Q: What surface of the target does this nanobody cover? The target is a STAS domain-containing protein from Nonomuraea.

Target sequence: MDALSLRRRRLPGVILVAVGGELDILTAGRFGAFAGRVRRPGQHLVVDLTATTFLSCHGLRALLEVGDDVRRDGGVARLAALPPGPLRLVRLPHADALVPVHATVEDALCAAAARPPVLTDPEPLAQ

Starting nanobody: EVQLVESGGGLVQAGGSLRLSCAASGFISDANSTYWYRQAPGKEREWVAAILSGGRTLYADSVKGRFTISRDNSKNTVYLQMNSLKPEDTAVYYCNVLDYVDGGRIGEYWGQGTQVTVSS

A: It covers strands near the target's N-terminus, which display R7 and R9, the neighbouring loops, and a helix bearing E106, L109 and C110. The binder's CDR3 lies along the strands, and its CDR2 meets the helix. Numbering runs sequentially along each chain, without an antibody scheme. Every structure and every gain, loss or tie here is computed rather than measured.

Q: Take the starting design as the baseline. Its G104, in CDR3, makes a backbone-to-backbone hydrogen bond with target G21. Does G104S make a better binder?

A: No, it is predicted to be far worse, with no reliable docking. Glycine fits tight spaces and adopts backbone angles other residues resist, so even serine may be too much here.

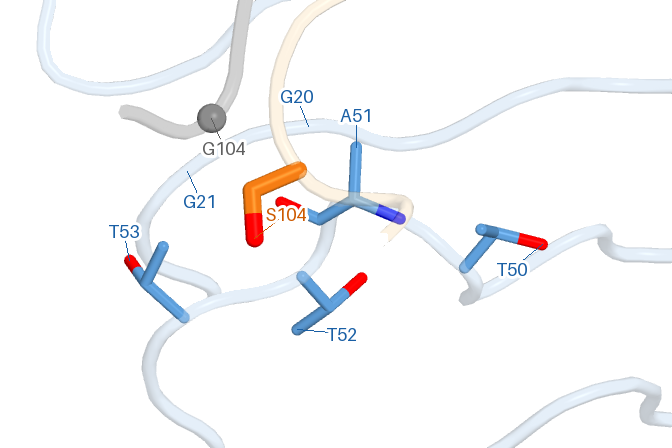
G104S laid onto the baseline pose near target G20, G21 and A51, with the old residue gray, the new one orange and the target blue. Dashes in these pictures mark polar contacts in a single prediction; some don't hold up in repeat predictions, and the text doesn't count them.

Q: Binder S53, in CDR2, only grazes target E106. Does S53Y make it stick better?

A: No, predicted binding stays roughly where it was. The tyrosine reaches target T50, but that contact seems to add little. The baseline keeps serine.

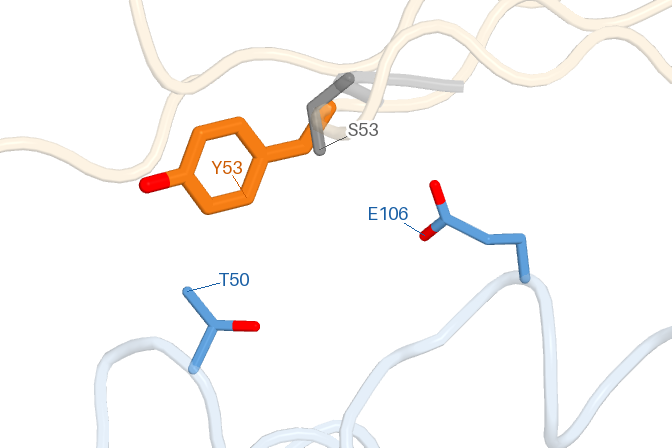
S53Y with target T50 and E106.

Q: Is G104R, at the glycine bonded to target G21, bad news for binding?

A: Yes, predicted binding suffers badly, and no convincing complex emerges. Small serine and long, charged arginine fare alike, which suggests the trouble is losing glycine itself.

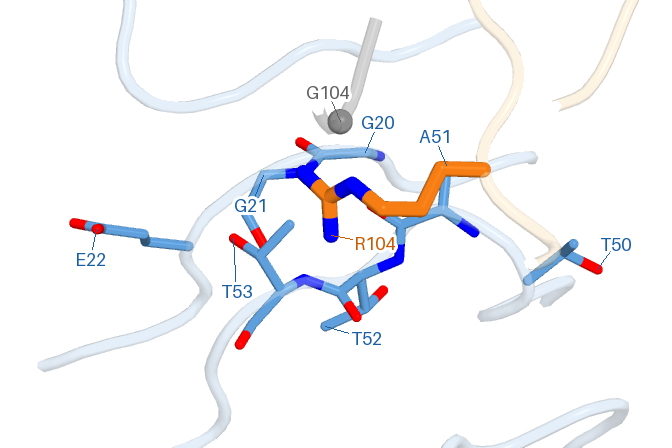
G104R laid onto the baseline pose near target G21, E22 and T53.

Q: The next mutant combines G104D, I106L and E108W in CDR3. Besides the glycine's bond, I106 has a backbone hydrogen bond to target R7 and nestles against R7, A18, V19, G20 and A51, while E108 forms salt bridges with target R7 and R9. Would this mature affinity?

A: No, predicted affinity erodes sharply, and the binder's placement is uncertain. Tryptophan cannot form those salt bridges, but replacing G104 could be enough alone, so the other changes cannot be judged.

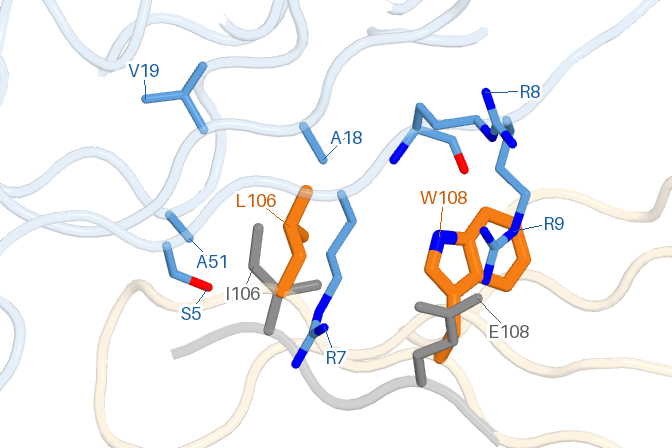
I106L and E108W laid onto the baseline pose near target R7, R9 and A18.

Q: Consider L52M, G55A and G104N. In CDR2, L52 rests on target E106 and L109 and G55 brushes E106; G104 bonds to target G21. Has binding improved over the baseline?

A: No, it declines steeply in the prediction, leaving no dependable pose. The missing G104 is the likely cause and masks whatever the CDR2 changes do.

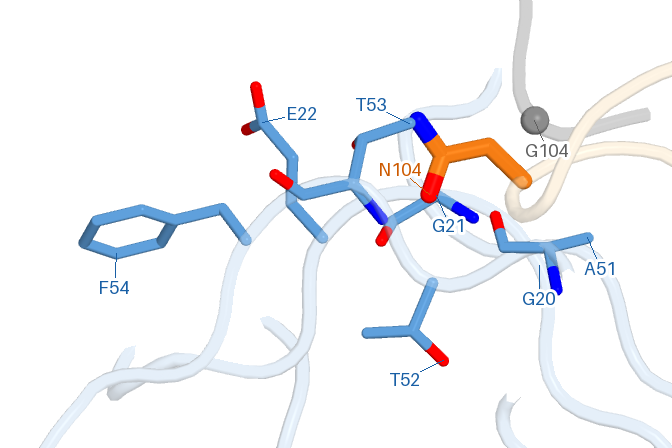
G104N laid onto the baseline pose near target G21, A51 and T53.

Q: Now L52V, R56F and G104Y. L52 and G104 have the contacts just described, and R56 lies against target E106 and C110, with a salt bridge to D107. Is complex formation favoured or disfavoured?

A: Strongly disfavoured, according to the prediction, with no trustworthy arrangement. A smaller residue at 52 and the lost charge at 56 might contribute, but neither is separated from the glycine change.

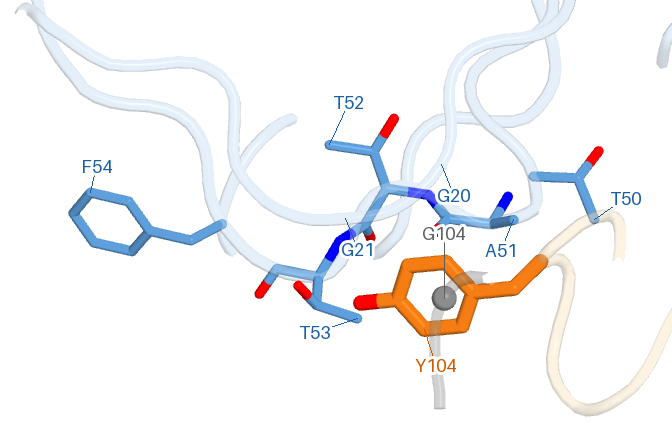
G104Y laid onto the baseline pose near target G21, T53 and F54.

Q: Does I106L alone make a better binder? The isoleucine bonds through its backbone to target R7 and sits against R7, A18 to G20, and A51.

A: Yes, it is predicted to, and this mutant becomes the baseline. Leucine keeps that packing and adds target S5, although the hydrogen bond to R7 disappears, as does binder R56's salt bridge with target D107. Leucine branches farther from the backbone than isoleucine, which may suit this patch of small residues.

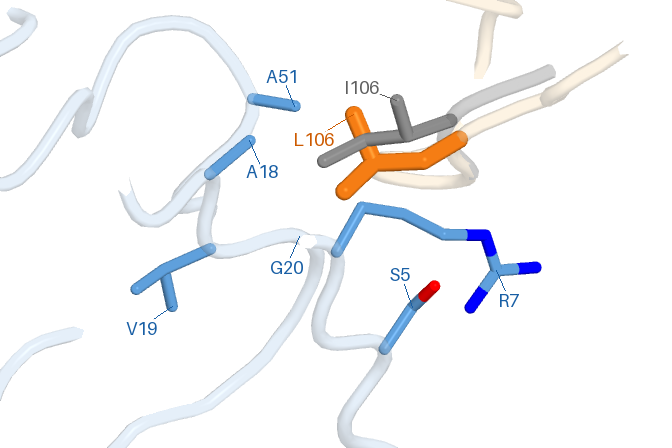
I106L with target S5, R7, A18, V19, G20 and A51.

Q: Binder E108 leans on target R7 and pairs with the charges of R7 and R9. Does E108D make it stick better?

A: No, it makes predicted binding worse, so glutamate stays. Aspartate retains the same packing and salt bridges, and the contacts do not explain the drop.

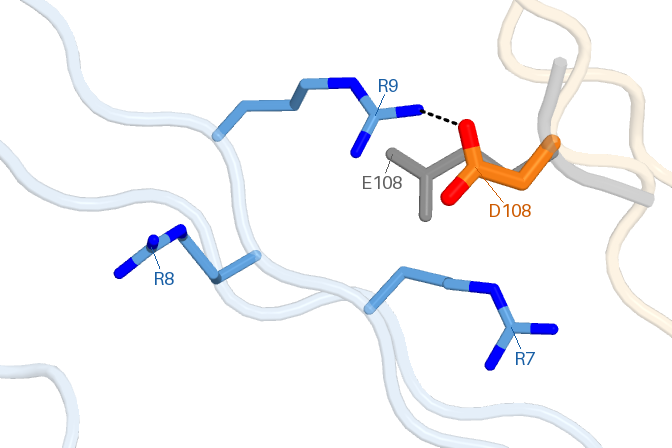
E108D with target R7, R8 and R9.

Q: In this baseline, binder R56 just lies against target E106. Is R56L bad news?

A: Yes, binding is expected to suffer, and arginine stays. Leucine still touches E106 but gains nothing. It may be giving up a general attraction to the acidic helix without compensating packing.

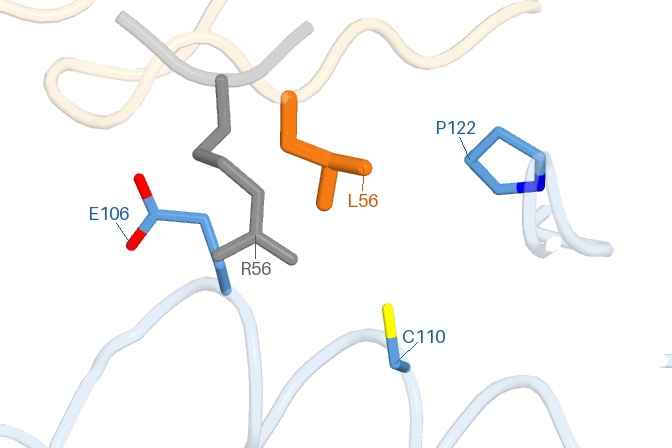
R56L with target E106, C110 and P122.

Q: Binder Y35, in CDR1, is pressed against target R9 and L16. Would Y35L count as affinity-maturing?

A: No, computed affinity falls a long way, and the model finds no secure pose. A flat aromatic ring can lie along an arginine, and leucine probably cannot supply that surface.

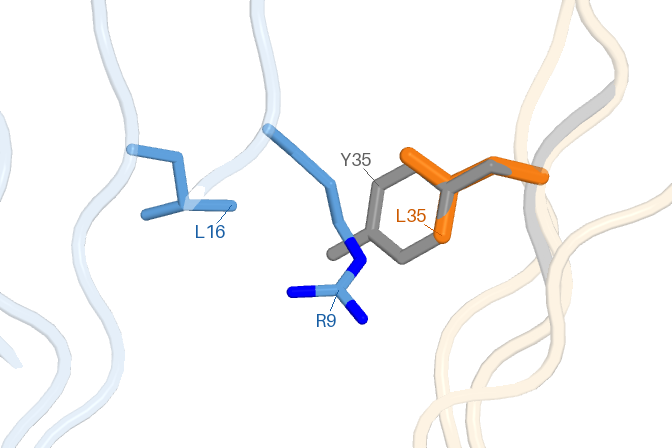
Y35L laid onto the baseline pose near target R9 and L16.

Q: Binder L52 currently contacts target E106. Compared with the baseline, does L52F improve binding?

A: Yes, predicted binding improves, making this the new baseline. Phenylalanine spans target V105, E106 and L109, plausibly covering more of the helix's nonpolar face. Binder R56 also regains its salt bridge with target D107, while binder E44 loses one with target R40.

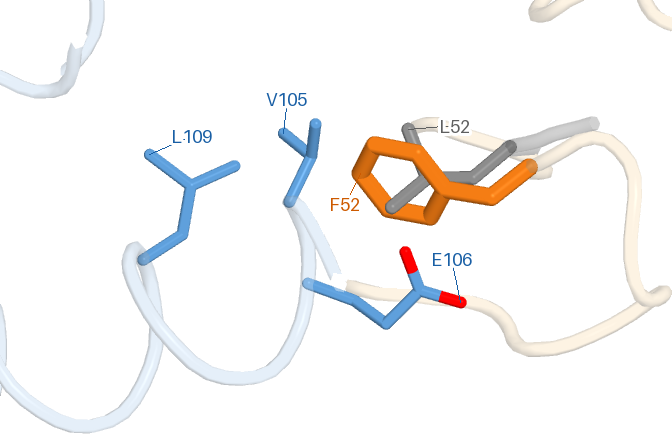
L52F with target V105, E106 and L109.

Q: What about D30S, V101D and E108D? Binder D30 in CDR1 and V101 in CDR3 have no lasting target contact, and E108 pairs with target R7 and R9. Is complex formation favoured?

A: It is predicted to be essentially unaffected, so the baseline stands. D108 keeps the salt bridges, and the other new residues remain out of contact. Elsewhere, gains such as binder E44 with target R40 and binder Y100 with target A51 may offset the loss of Y35's contact with target L16 and G104's bond to target G21.

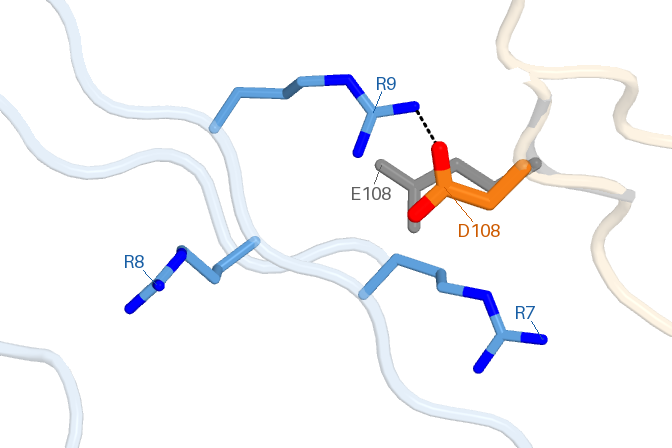
E108D with target R7, R8 and R9.

Q: With F52 in place, binder R56 touches target E106 and bridges to D107. Does R56L make a better binder in this setting?

A: No, it is predicted to be no different, and is not kept. Leucine now lies across target E106, L109 and C110, and the backbone at binder positions 54 to 56 hydrogen-bonds to E106. Those gains may balance the lost salt bridge and other losses, including binder Y37's bond to target R10. The same change scored worse beside L52, so its effect appears to depend on its neighbours.

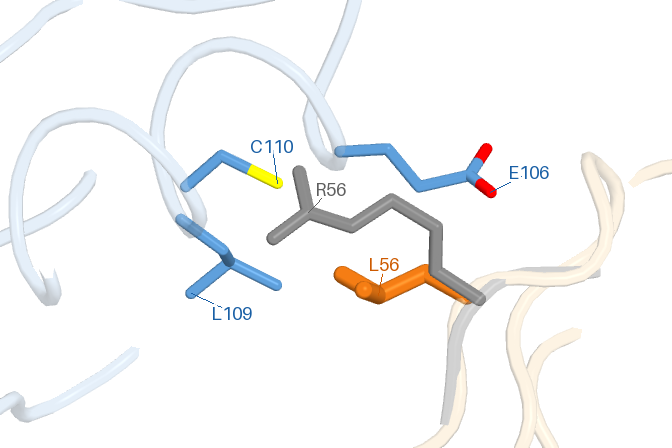
R56L with target E106, L109 and C110, the old binder laid onto the new pose.

Q: Do N32S, R56L and E108D together make it stick better? Binder N32, in CDR1, has no stable target contact; R56 meets target E106 and D107, and E108 meets target R7 and R9.

A: Yes, they improve predicted binding, and all three enter the baseline. L56 covers target E106, L109 and C110, D108 holds the salt bridges, and S32 stays out of contact. Binder G54 and G55 gain backbone bonds to target E106, though Y37's bond to target R10 goes. Neither R56L nor E108D helped alone, and N32S has no test of its own, so the gain belongs to the combination and its cause is unclear.

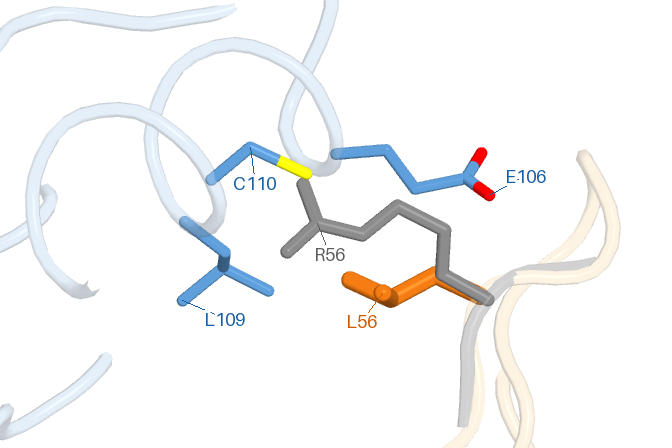
R56L with target E106, L109 and C110, the old binder laid onto the new pose.

Q: Are Y35T, G55T and L58P bad news? Binder Y35 rests on target R9, G55's backbone bonds to target E106, and L58, in CDR2, touches target L11.

A: Yes, predicted binding suffers greatly, and the binder docks differently. T35 and T55 merely skim target P93 and D68 respectively, while P58 meets target A97 and L98. Losing the ring at 35 fits the Y35L result, but threonine and proline could also distort CDR2.

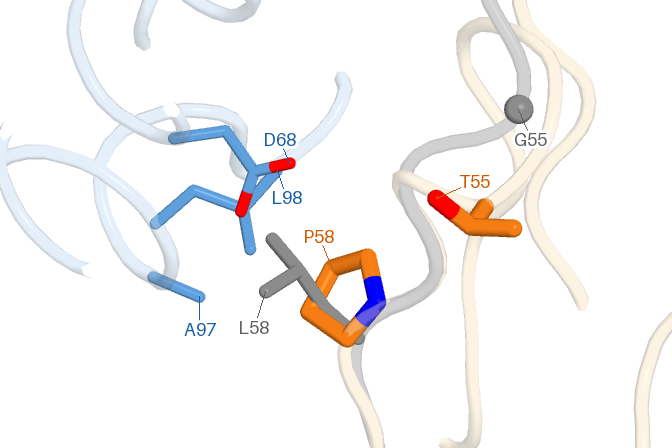
L58P and G55T with target D68, A97 and L98, the old binder laid onto the new pose.

Q: Would S53H, Y59M and G104L mature affinity? Binder S53 and Y59 lightly touch target E106 and P12 respectively, and G104 bonds to target G21.

A: No, predicted affinity drops steeply. H53 and M59 remain just as marginal, while L104 contacts target A3 and G21 without the backbone bond. The glycine change is the likeliest cause, given the earlier mutants.

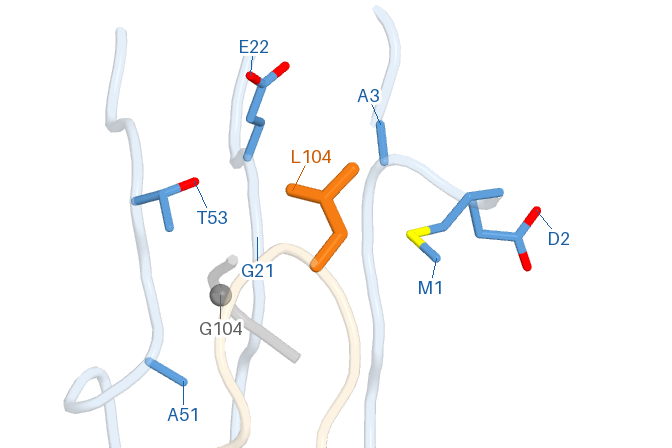
G104L with target A3, G21 and E22.

Q: Which design is best overall?

A: The one carrying N32S, L52F, R56L, I106L and E108D. It is predicted to bind far better than the start, with a confidently modelled interface.

Final sequence: EVQLVESGGGLVQAGGSLRLSCAASGFISDASSTYWYRQAPGKEREWVAAIFSGGLTLYADSVKGRFTISRDNSKNTVYLQMNSLKPEDTAVYYCNVLDYVDGGRLGDYWGQGTQVTVSS

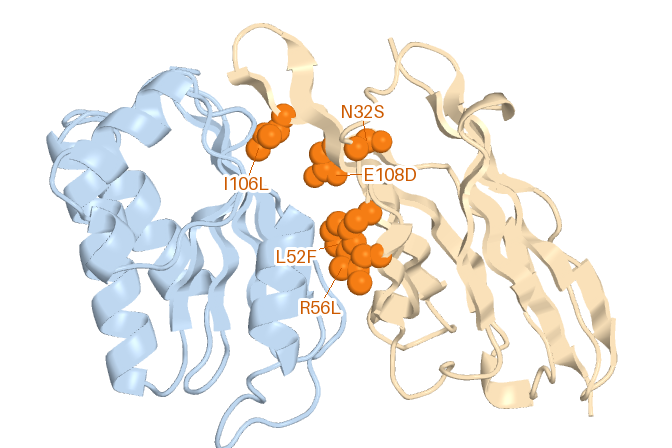
The final complex, with the target pale blue, the binder pale orange and side chains that differ from the start as orange spheres.

Q: What does this target want from a binder?

A: Along the strands, the predictions favour glycine at binder position 104 beside target G21, leucine at 106 over target A18 to G20, and tyrosine at 35 against target R9. An acid at 108 pairs with target R7 and R9, with the preferred length depending on context. The binder's W47, N96, L98 and Y100 complete this side of the interface, but their alternatives are untested.

At the helix, they favour phenylalanine at binder position 52, with the backbone of G54 and G55 bonding to target E106. Leucine at 56 is favoured only in combination with other changes.

They argue most strongly against replacing G104 or removing the ring at 35, and they caution against judging a change by its added contacts alone.